User: The target is a Nudix hydrolase domain-containing protein from Actinomycetes, possibly just one domain of it.

Target sequence: MHLIPVVYVVFRREDRILLQQRRGTGFMDGHWASGAAGHVEAGETVHQAACREAFEELGMSIEPDGLEPLAVLHRAPNRVDFFFQCTSWSGQPKLMEPDKAAELQWFDLKALPSPVVPHELHVLGQLCSGVPGIGSFGDFTPPAGLD

The starting design is a 94-residue minibinder: SLTVPEQLRKLQEDGAHVRQDVAELAAEVPEVPPSELPEAAFDIKGLEKHIKRLMRQANRHPDNPQFQAQYRKLKQLQQKAARVRAHIRRRQNQ

Predicted complex (target, then binder):
């Protein structure tokens, strides 16, 4: 089993975050998702991947040092999700891949749209109540013999 | 900055990695549980984006035969990735 690293960038302006509505991707289409997301490629750090995805999907330029850790999720069955928060960027957000998203909008953290991609919603819920951490999401079968 | 030979070596290395990833996903798709098909769709889309980016890098040297050879290999890989995506979509519609 191979673990697959994925990065997510949550763009934040005060108590509002930028979300895109997925379309035409085959994954959670119709759900609202983080501003930018994608796989970490060979030879990239998680910070480099986050910056690349932000530029490719939204036309936004961010510095690696401007990425604040938000969460790491071990997501069943084989994903490791690195979530970053970003409050400083250049460029105006726009959908650079309009065949893969229907809308791009800012939402208040206390009035998120429905539906949101479930593991992303899980992390967004922690923004209001917690500090960055390492968590799990999804169904894991415990090893035999643990009480 | 990379020299032209260094750019070619990097392109060849990156192309080999993404080719392997496409091949592995292609082999897995017939056996992917229905509940995991959305993740396979997410994965192949990421690979297609990566291939497209490598094709752009190859086209930075349009008159260089070695970069043109890489572009043709990447184009073939792009076609394979599109077939993998189509296979995943067909299974999602069952």
């Amino acid at each position: 089993m191979h673990l697959i690293p994925v990065v997510y960038v949550v763009f934040r302006r005060e108590d509002r975050i930028l979300l895109q509505q997925r379309r035409g991707t085959g994954f959670m289409d119709g759900h609202w998702a983080s501003g930018a997301a994608g796989h970490v490629e060979a030879g990239e750090t998680v910070h480099q991947a986050a910056c690349r995805e932000a530029f490719e999907e939204l036309g936004m330029s961010i510095e690696p040092d401007g990425l604040e850790p938000l969460a790491v999720l071990h997501r069943a069955p084989n994903r490791v999700d690195f979530f970053f928060q970003c409050t400083s960027w250049s460029g105006q957000p726009k959908l650079m891949e309009p065949d893969k998203a229907a809308e791009l909008q800012w939402f208040d953290l206390k009035a998120l749209p429905s539906p949101v991609v479930p593991h992303e919603l899980h992390v967004l819920g922690q923004l209001c109540s917690g500090v960055p951490g390492i968590g799990s999401f999804g169904d894991f079968t415990p090893p035999a013999g643990l009480d | 900055s990379l020299t032209v030979p260094e750019q070619l070596r990097k392109l060849q290395e990156d192309g080999a990695h993404v080719r392997q990833d496409v091949a592995e996903l292609a082999a897995e798709v017939p056996e992917v549980p229905p509940s995991e098909l959305p993740e396979a769709a997410f994965d192949i889309k990421g690979l297609e984006k990566h291939i497209k980016r490598l094709m752009r890098q190859a086209n930075r040297h349009p008159d260089n035969p070695q970069f043109q050879a890489q572009y043709r290999k990447l184009k073939q890989l792009q076609q394979k990735a599109a077939r993998v995506r189509a296979h995943i979509r067909r299974r999602q519609n069952q």

Where on the target does it sit?

Expert: The site includes the target's strand residues V6, H39, R75 and R79, the loop around G26 and F27, and an acidic patch formed by E41, E53, E56, E57 and E97. Every structure and binding outcome here is computed, not measured.

User: The first step is F42I in the binder. Does it bind more or less avidly?

Expert: Less avidly, by prediction. F42, on binder helix 2, rests against target V6, F27 and H39. The isoleucine variant has no reliable pose, but a shorter, branched side chain probably covers that surface less well than a flat ring. The start remains the baseline.

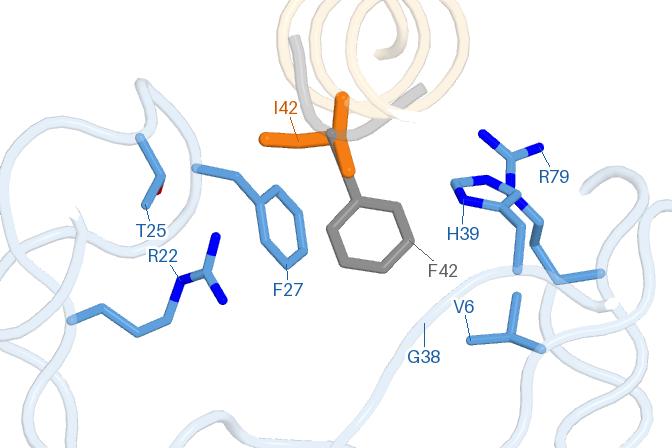
F42I near target V6, F27 and H39, with the old side chain gray, the new one orange and target residues blue. Dashes in these pictures mark polar contacts in a single prediction; the text counts only contacts that most of the models share.

User: In the model, does R53H tighten or loosen the complex?

Expert: It loosens the modelled complex greatly. R53, on binder helix 2, forms salt bridges with target E41 and E56, despite lying against the target's positive R52. The variant cannot be placed confidently. Histidine, shorter and mostly neutral, presumably cannot keep those bridges.

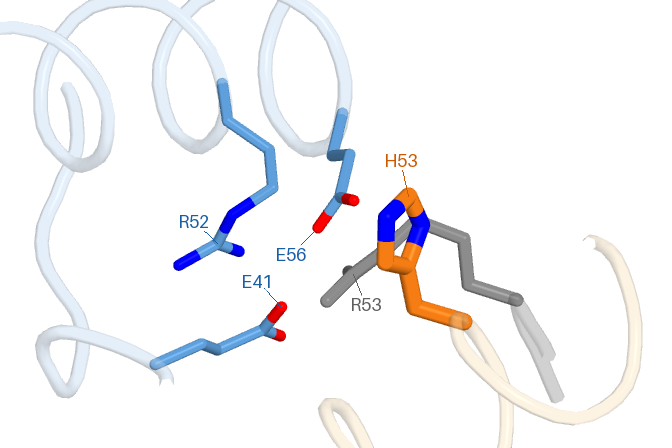
R53H with target E41, R52 and E56.

User: Should I expect H17M to boost binding?

Expert: No, expect a steep decline. H17, on binder helix 1, leans on target A42, and the methionine variant's placement is uncertain. That modest contact does not explain so large a loss.

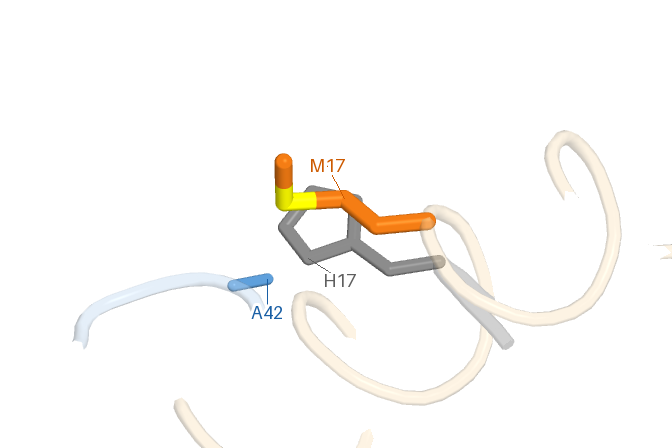
H17M beside target A42.

User: What is the expected effect of E36K?

Expert: It is expected to diminish binding sharply. E36, on binder helix 2, only grazes target P77, and no dependable pose emerges with lysine. Direct contacts explain little, though reversing the charge may be unfavorable near the target's R75 and R79.

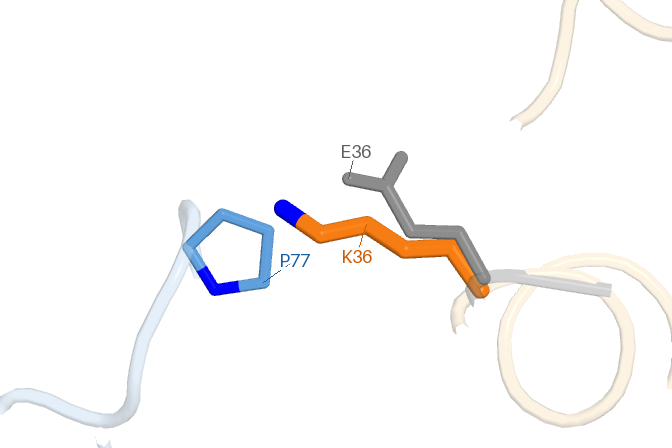
E36K overlaid on the baseline pose, with target P77.

User: After A41L, is binding more or less avid?

Expert: Much less avid, the prediction suggests. A41, on binder helix 2, sits against target G26. Since glycine has no side chain, alanine lies close to the loop backbone. Leucine may not fit there, although its position is unresolved.

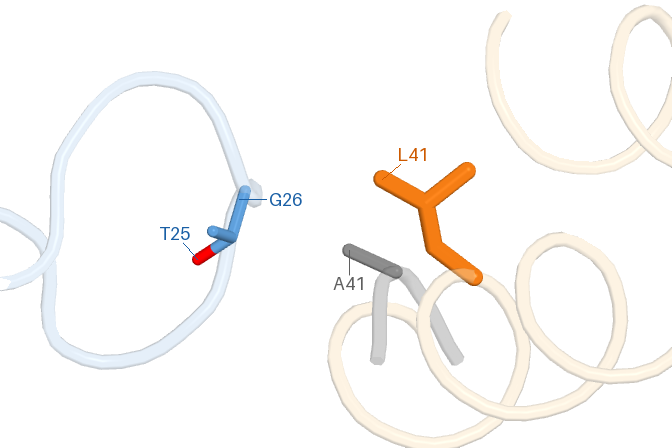
A41L with target T25 and G26.

User: Does F42N tighten or loosen the complex?

Expert: It loosens the modelled complex severely, leaving no trustworthy pose. Small, polar asparagine is probably a poor substitute for the binder's ring against target V6, F27 and H39. Isoleucine at least stays hydrophobic, which may explain its milder loss.

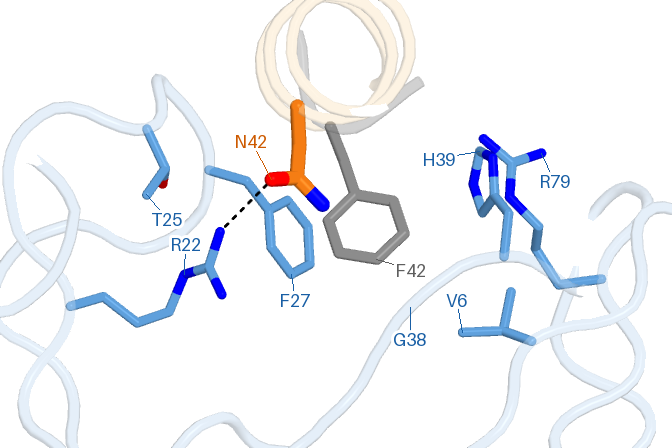
F42N with target V6, F27 and H39.

User: Is D43N likely to boost binding?

Expert: No, expect a large drop. D43, on binder helix 2, touches and hydrogen-bonds to target H39 and forms a salt bridge with target R79. The variant's contacts are uncertain, but asparagine keeps roughly the same shape, which suggests that the negative charge matters.

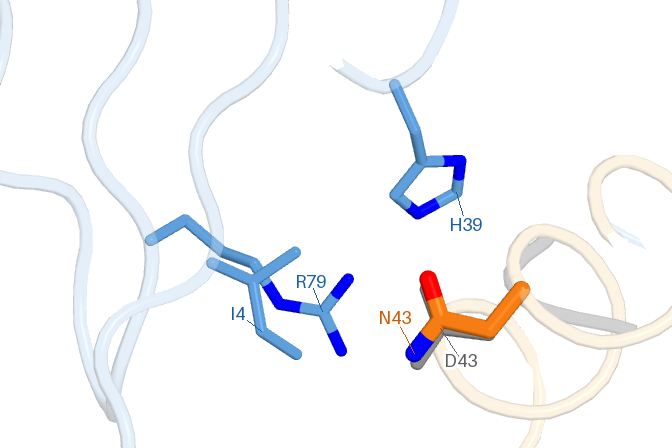
D43N overlaid on the baseline pose, with target I4, H39 and R79.

User: What should E39W do to binding?

Expert: It is expected to weaken it greatly. E39, on binder helix 2, pairs with target R75 and R79 and also touches target F27. Tryptophan yields no convincing pose, plausibly because it adds bulk and removes the charge that suits those arginines.

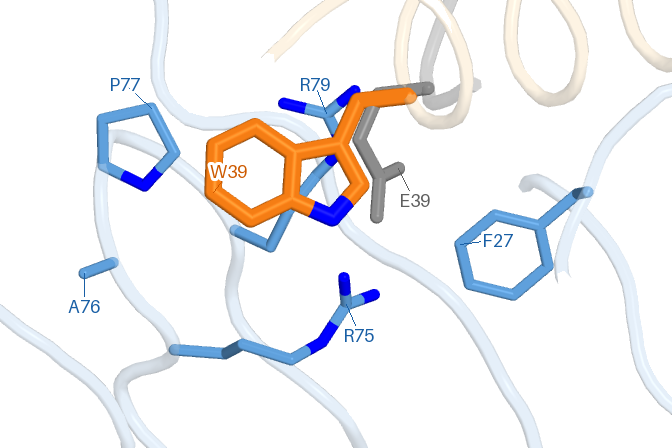
E39W with target F27, R75 and R79.

User: With G46Y, does the binder hold on more or less avidly?

Expert: Far less avidly, in the model. G46, on binder helix 2, just brushes target H39. The variant has no settled placement. The helix may pass too close to the target here to make room for a large ring.

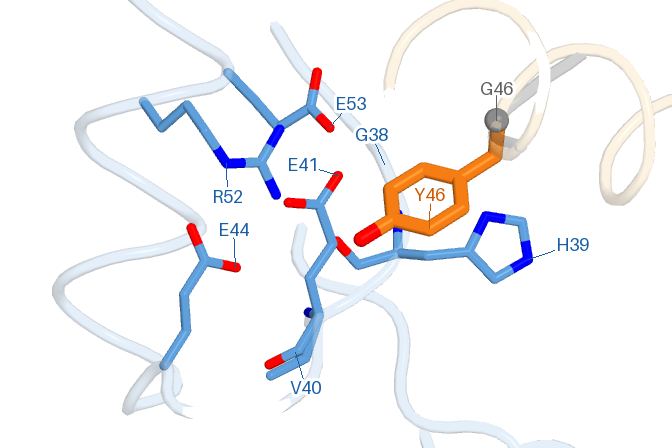
G46Y overlaid on the baseline pose, with target G38, H39, E41 and E53.

User: Is the complex tighter or looser with F42L?

Expert: Looser, as modelled, and its geometry is uncertain. Like isoleucine, leucine costs less than asparagine at this binder position. Hydrophobicity seems to help against target V6, F27 and H39 without making up for the aromatic ring.

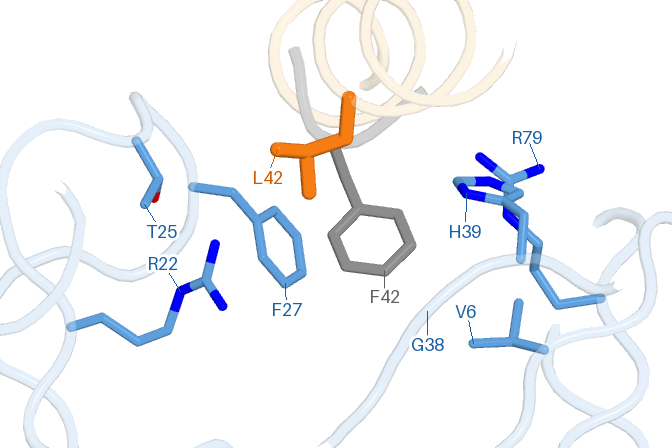
F42L with target V6, F27 and H39.

User: Should I expect a boost from K49R?

Expert: No, expect a decline. K49, on binder helix 2, makes salt bridges with target E53, E56, E57 and E97. Arginine keeps the charge yet gives no reliable pose. Its broad, flat end may fit this acidic cluster less well than lysine's compact tip.

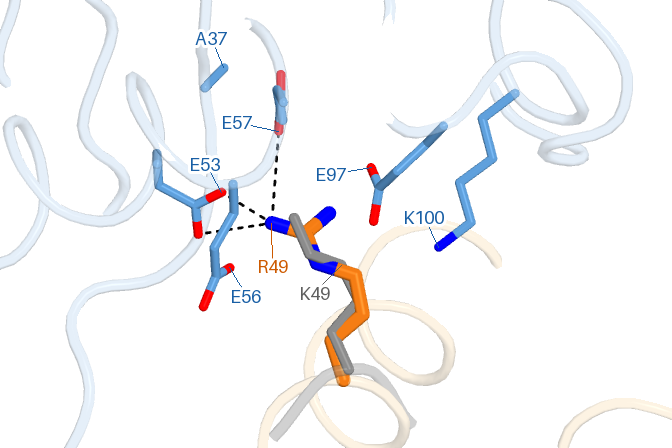
K49R with target E53, E56, E57 and E97.

User: What effect is expected from Q92Y?

Expert: Binding is expected to diminish. Q92, on binder helix 3, hydrogen-bonds to the backbone of target G26. Tyrosine's contacts are unresolved, but its rigid ring probably cannot reproduce that bond. The baseline is still the starting design.

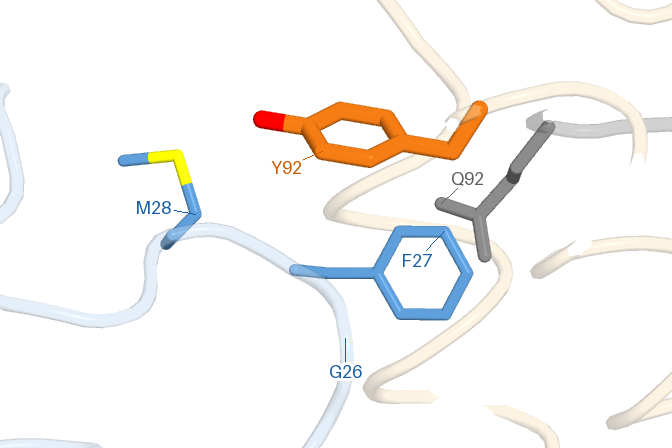
Q92Y with target G26, F27 and M28.

User: After E39D, does the binder bind more or less avidly?

Expert: Much more avidly, by prediction. Binder D39 keeps the salt bridge to target R75 and still lies against R79, but gives up the R79 bridge and the F27 contact. Meanwhile, binder E36 settles against target P77. The shorter acid may let the helix seat better, though the contacts alone do not explain the size of the gain. This mutation enters the baseline.

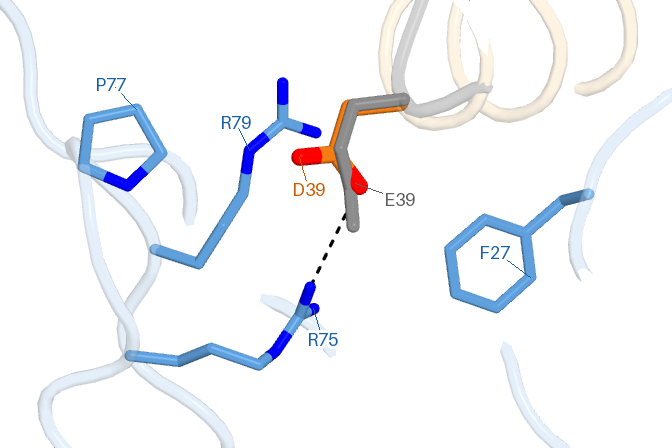
E39D with target F27, R75, P77 and R79.

User: On that baseline, does H50K tighten or loosen the complex?

Expert: Neither; modelled binding is about the same. H50, on binder helix 2, touches target E41 and, in this baseline, hydrogen-bonds to it. Lysine keeps the contact without the bond, perhaps compensating through its charge. The baseline retains H50.

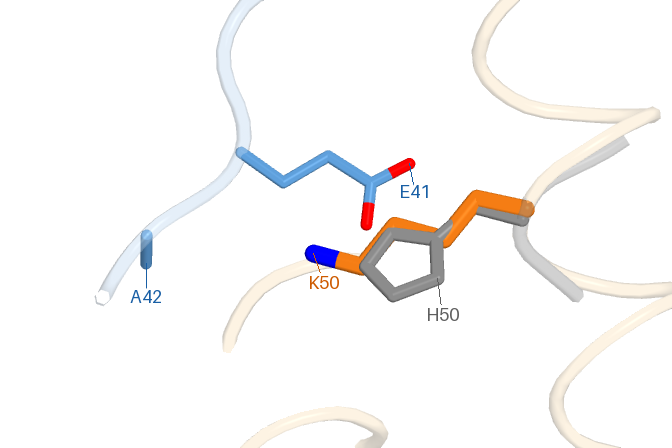
H50K with target E41 and A42.

User: Should F42Y boost binding?

Expert: No, expect a heavy loss. The binder's phenylalanine still meets target V6, F27 and H39 in the baseline, whereas the tyrosine variant cannot be placed reliably. The added hydroxyl may be crowded or buried without a partner, so an aromatic ring alone seems insufficient.

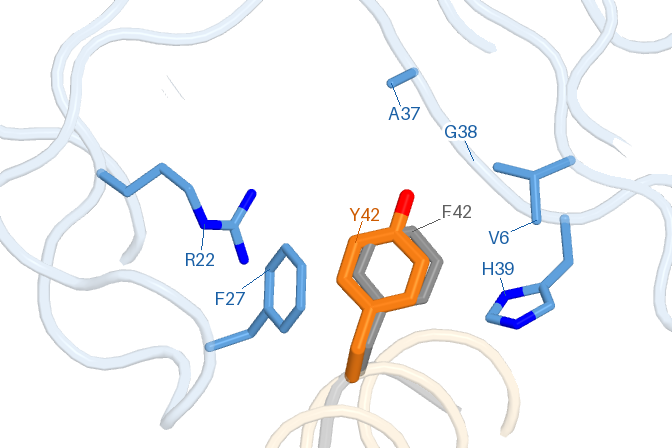
F42Y with target V6, R22, F27 and H39.

User: What is the expected effect of L47Y?

Expert: It is expected to enhance binding. L47, on binder helix 2, has no consistent contact with the target, while tyrosine reaches target H39. The longer aromatic side chain probably adds useful packing against the histidine. L47Y joins E39D in the baseline.

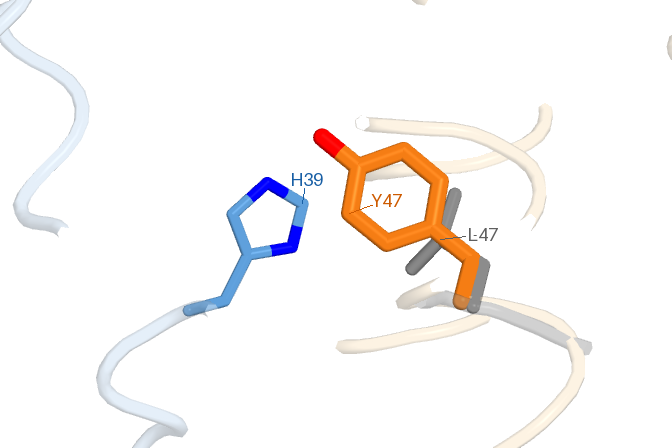
L47Y beside target H39.

User: Does D43E make binding more or less avid?

Expert: Far less avid, the model suggests, with no clear pose. Glutamate keeps the charge, but its extra length may misalign the hydrogen bond to target H39 and the bridge to target R79. Together with D43N, this implies that both charge and reach matter. The binder keeps D43.

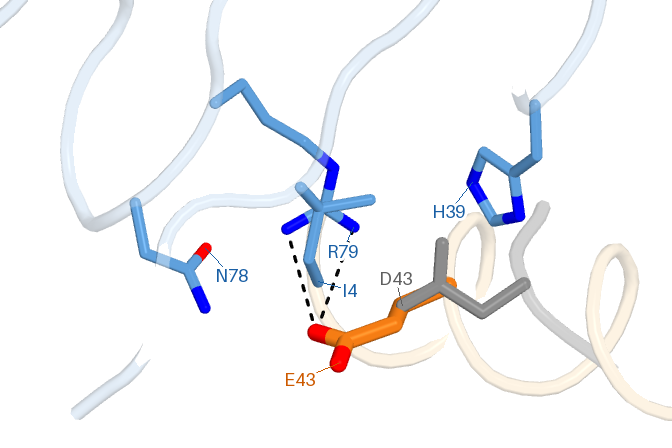
D43E with target I4, H39 and R79.

User: Does K45D tighten or loosen the complex?

Expert: It tightens the modelled complex. K45, on binder helix 2, hydrogen-bonds to the backbone of target G24 and rests on T25. Aspartate trades those contacts for packing and a salt bridge with target K100. Replacing a like charge with an opposite one near that lysine probably accounts for the gain, and the mutation is carried forward.

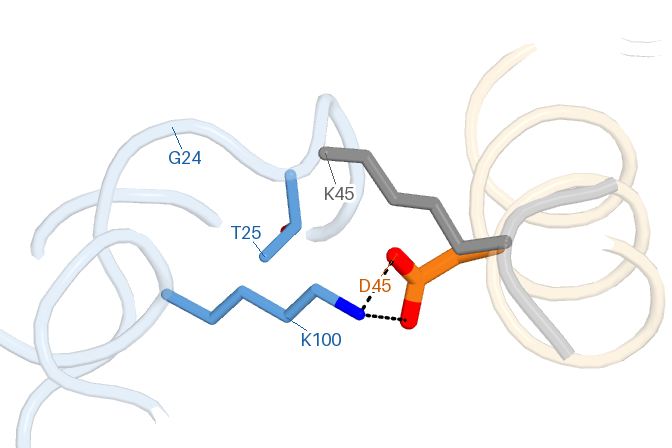
K45D with target G24, T25 and K100.

User: Which design is best overall?

Expert: The one carrying E39D, L47Y and K45D. It is predicted to bind far better than the start, with a confidently modelled interface.

Its sequence is: SLTVPEQLRKLQEDGAHVRQDVAELAAEVPEVPPSELPDAAFDIDGYEKHIKRLMRQANRHPDNPQFQAQYRKLKQLQQKAARVRAHIRRRQNQ

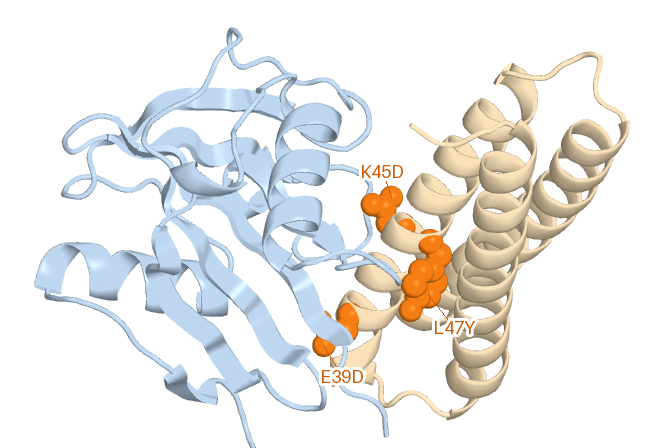
The final complex, with the target pale blue, the binder pale orange and the side chains changed by E39D, K45D and L47Y as orange spheres.

User: What does this target want from a binder?

Expert: The predictions favor an interface carried by binder helix 2, with phenylalanine at 42 against target V6, F27 and H39, and tyrosine at 47 also meeting H39. Around them, charges should complement the target. Short aspartates at binder positions 39, 43 and 45 face target R75, R79 and K100, respectively, while binder K49 and R53 face the acidic patch. Binder position 50 accepts histidine or lysine.

The predictions also favor keeping the binder's A41 and G46 small and retaining its H17, E36 and Q92. They argue against aliphatic or more polar replacements for F42, and against removing the charges at 39, 43 or 53. Even swaps that preserve charge need care, since modelled binding prefers aspartate over glutamate at 39 and 43, and lysine over arginine at 49.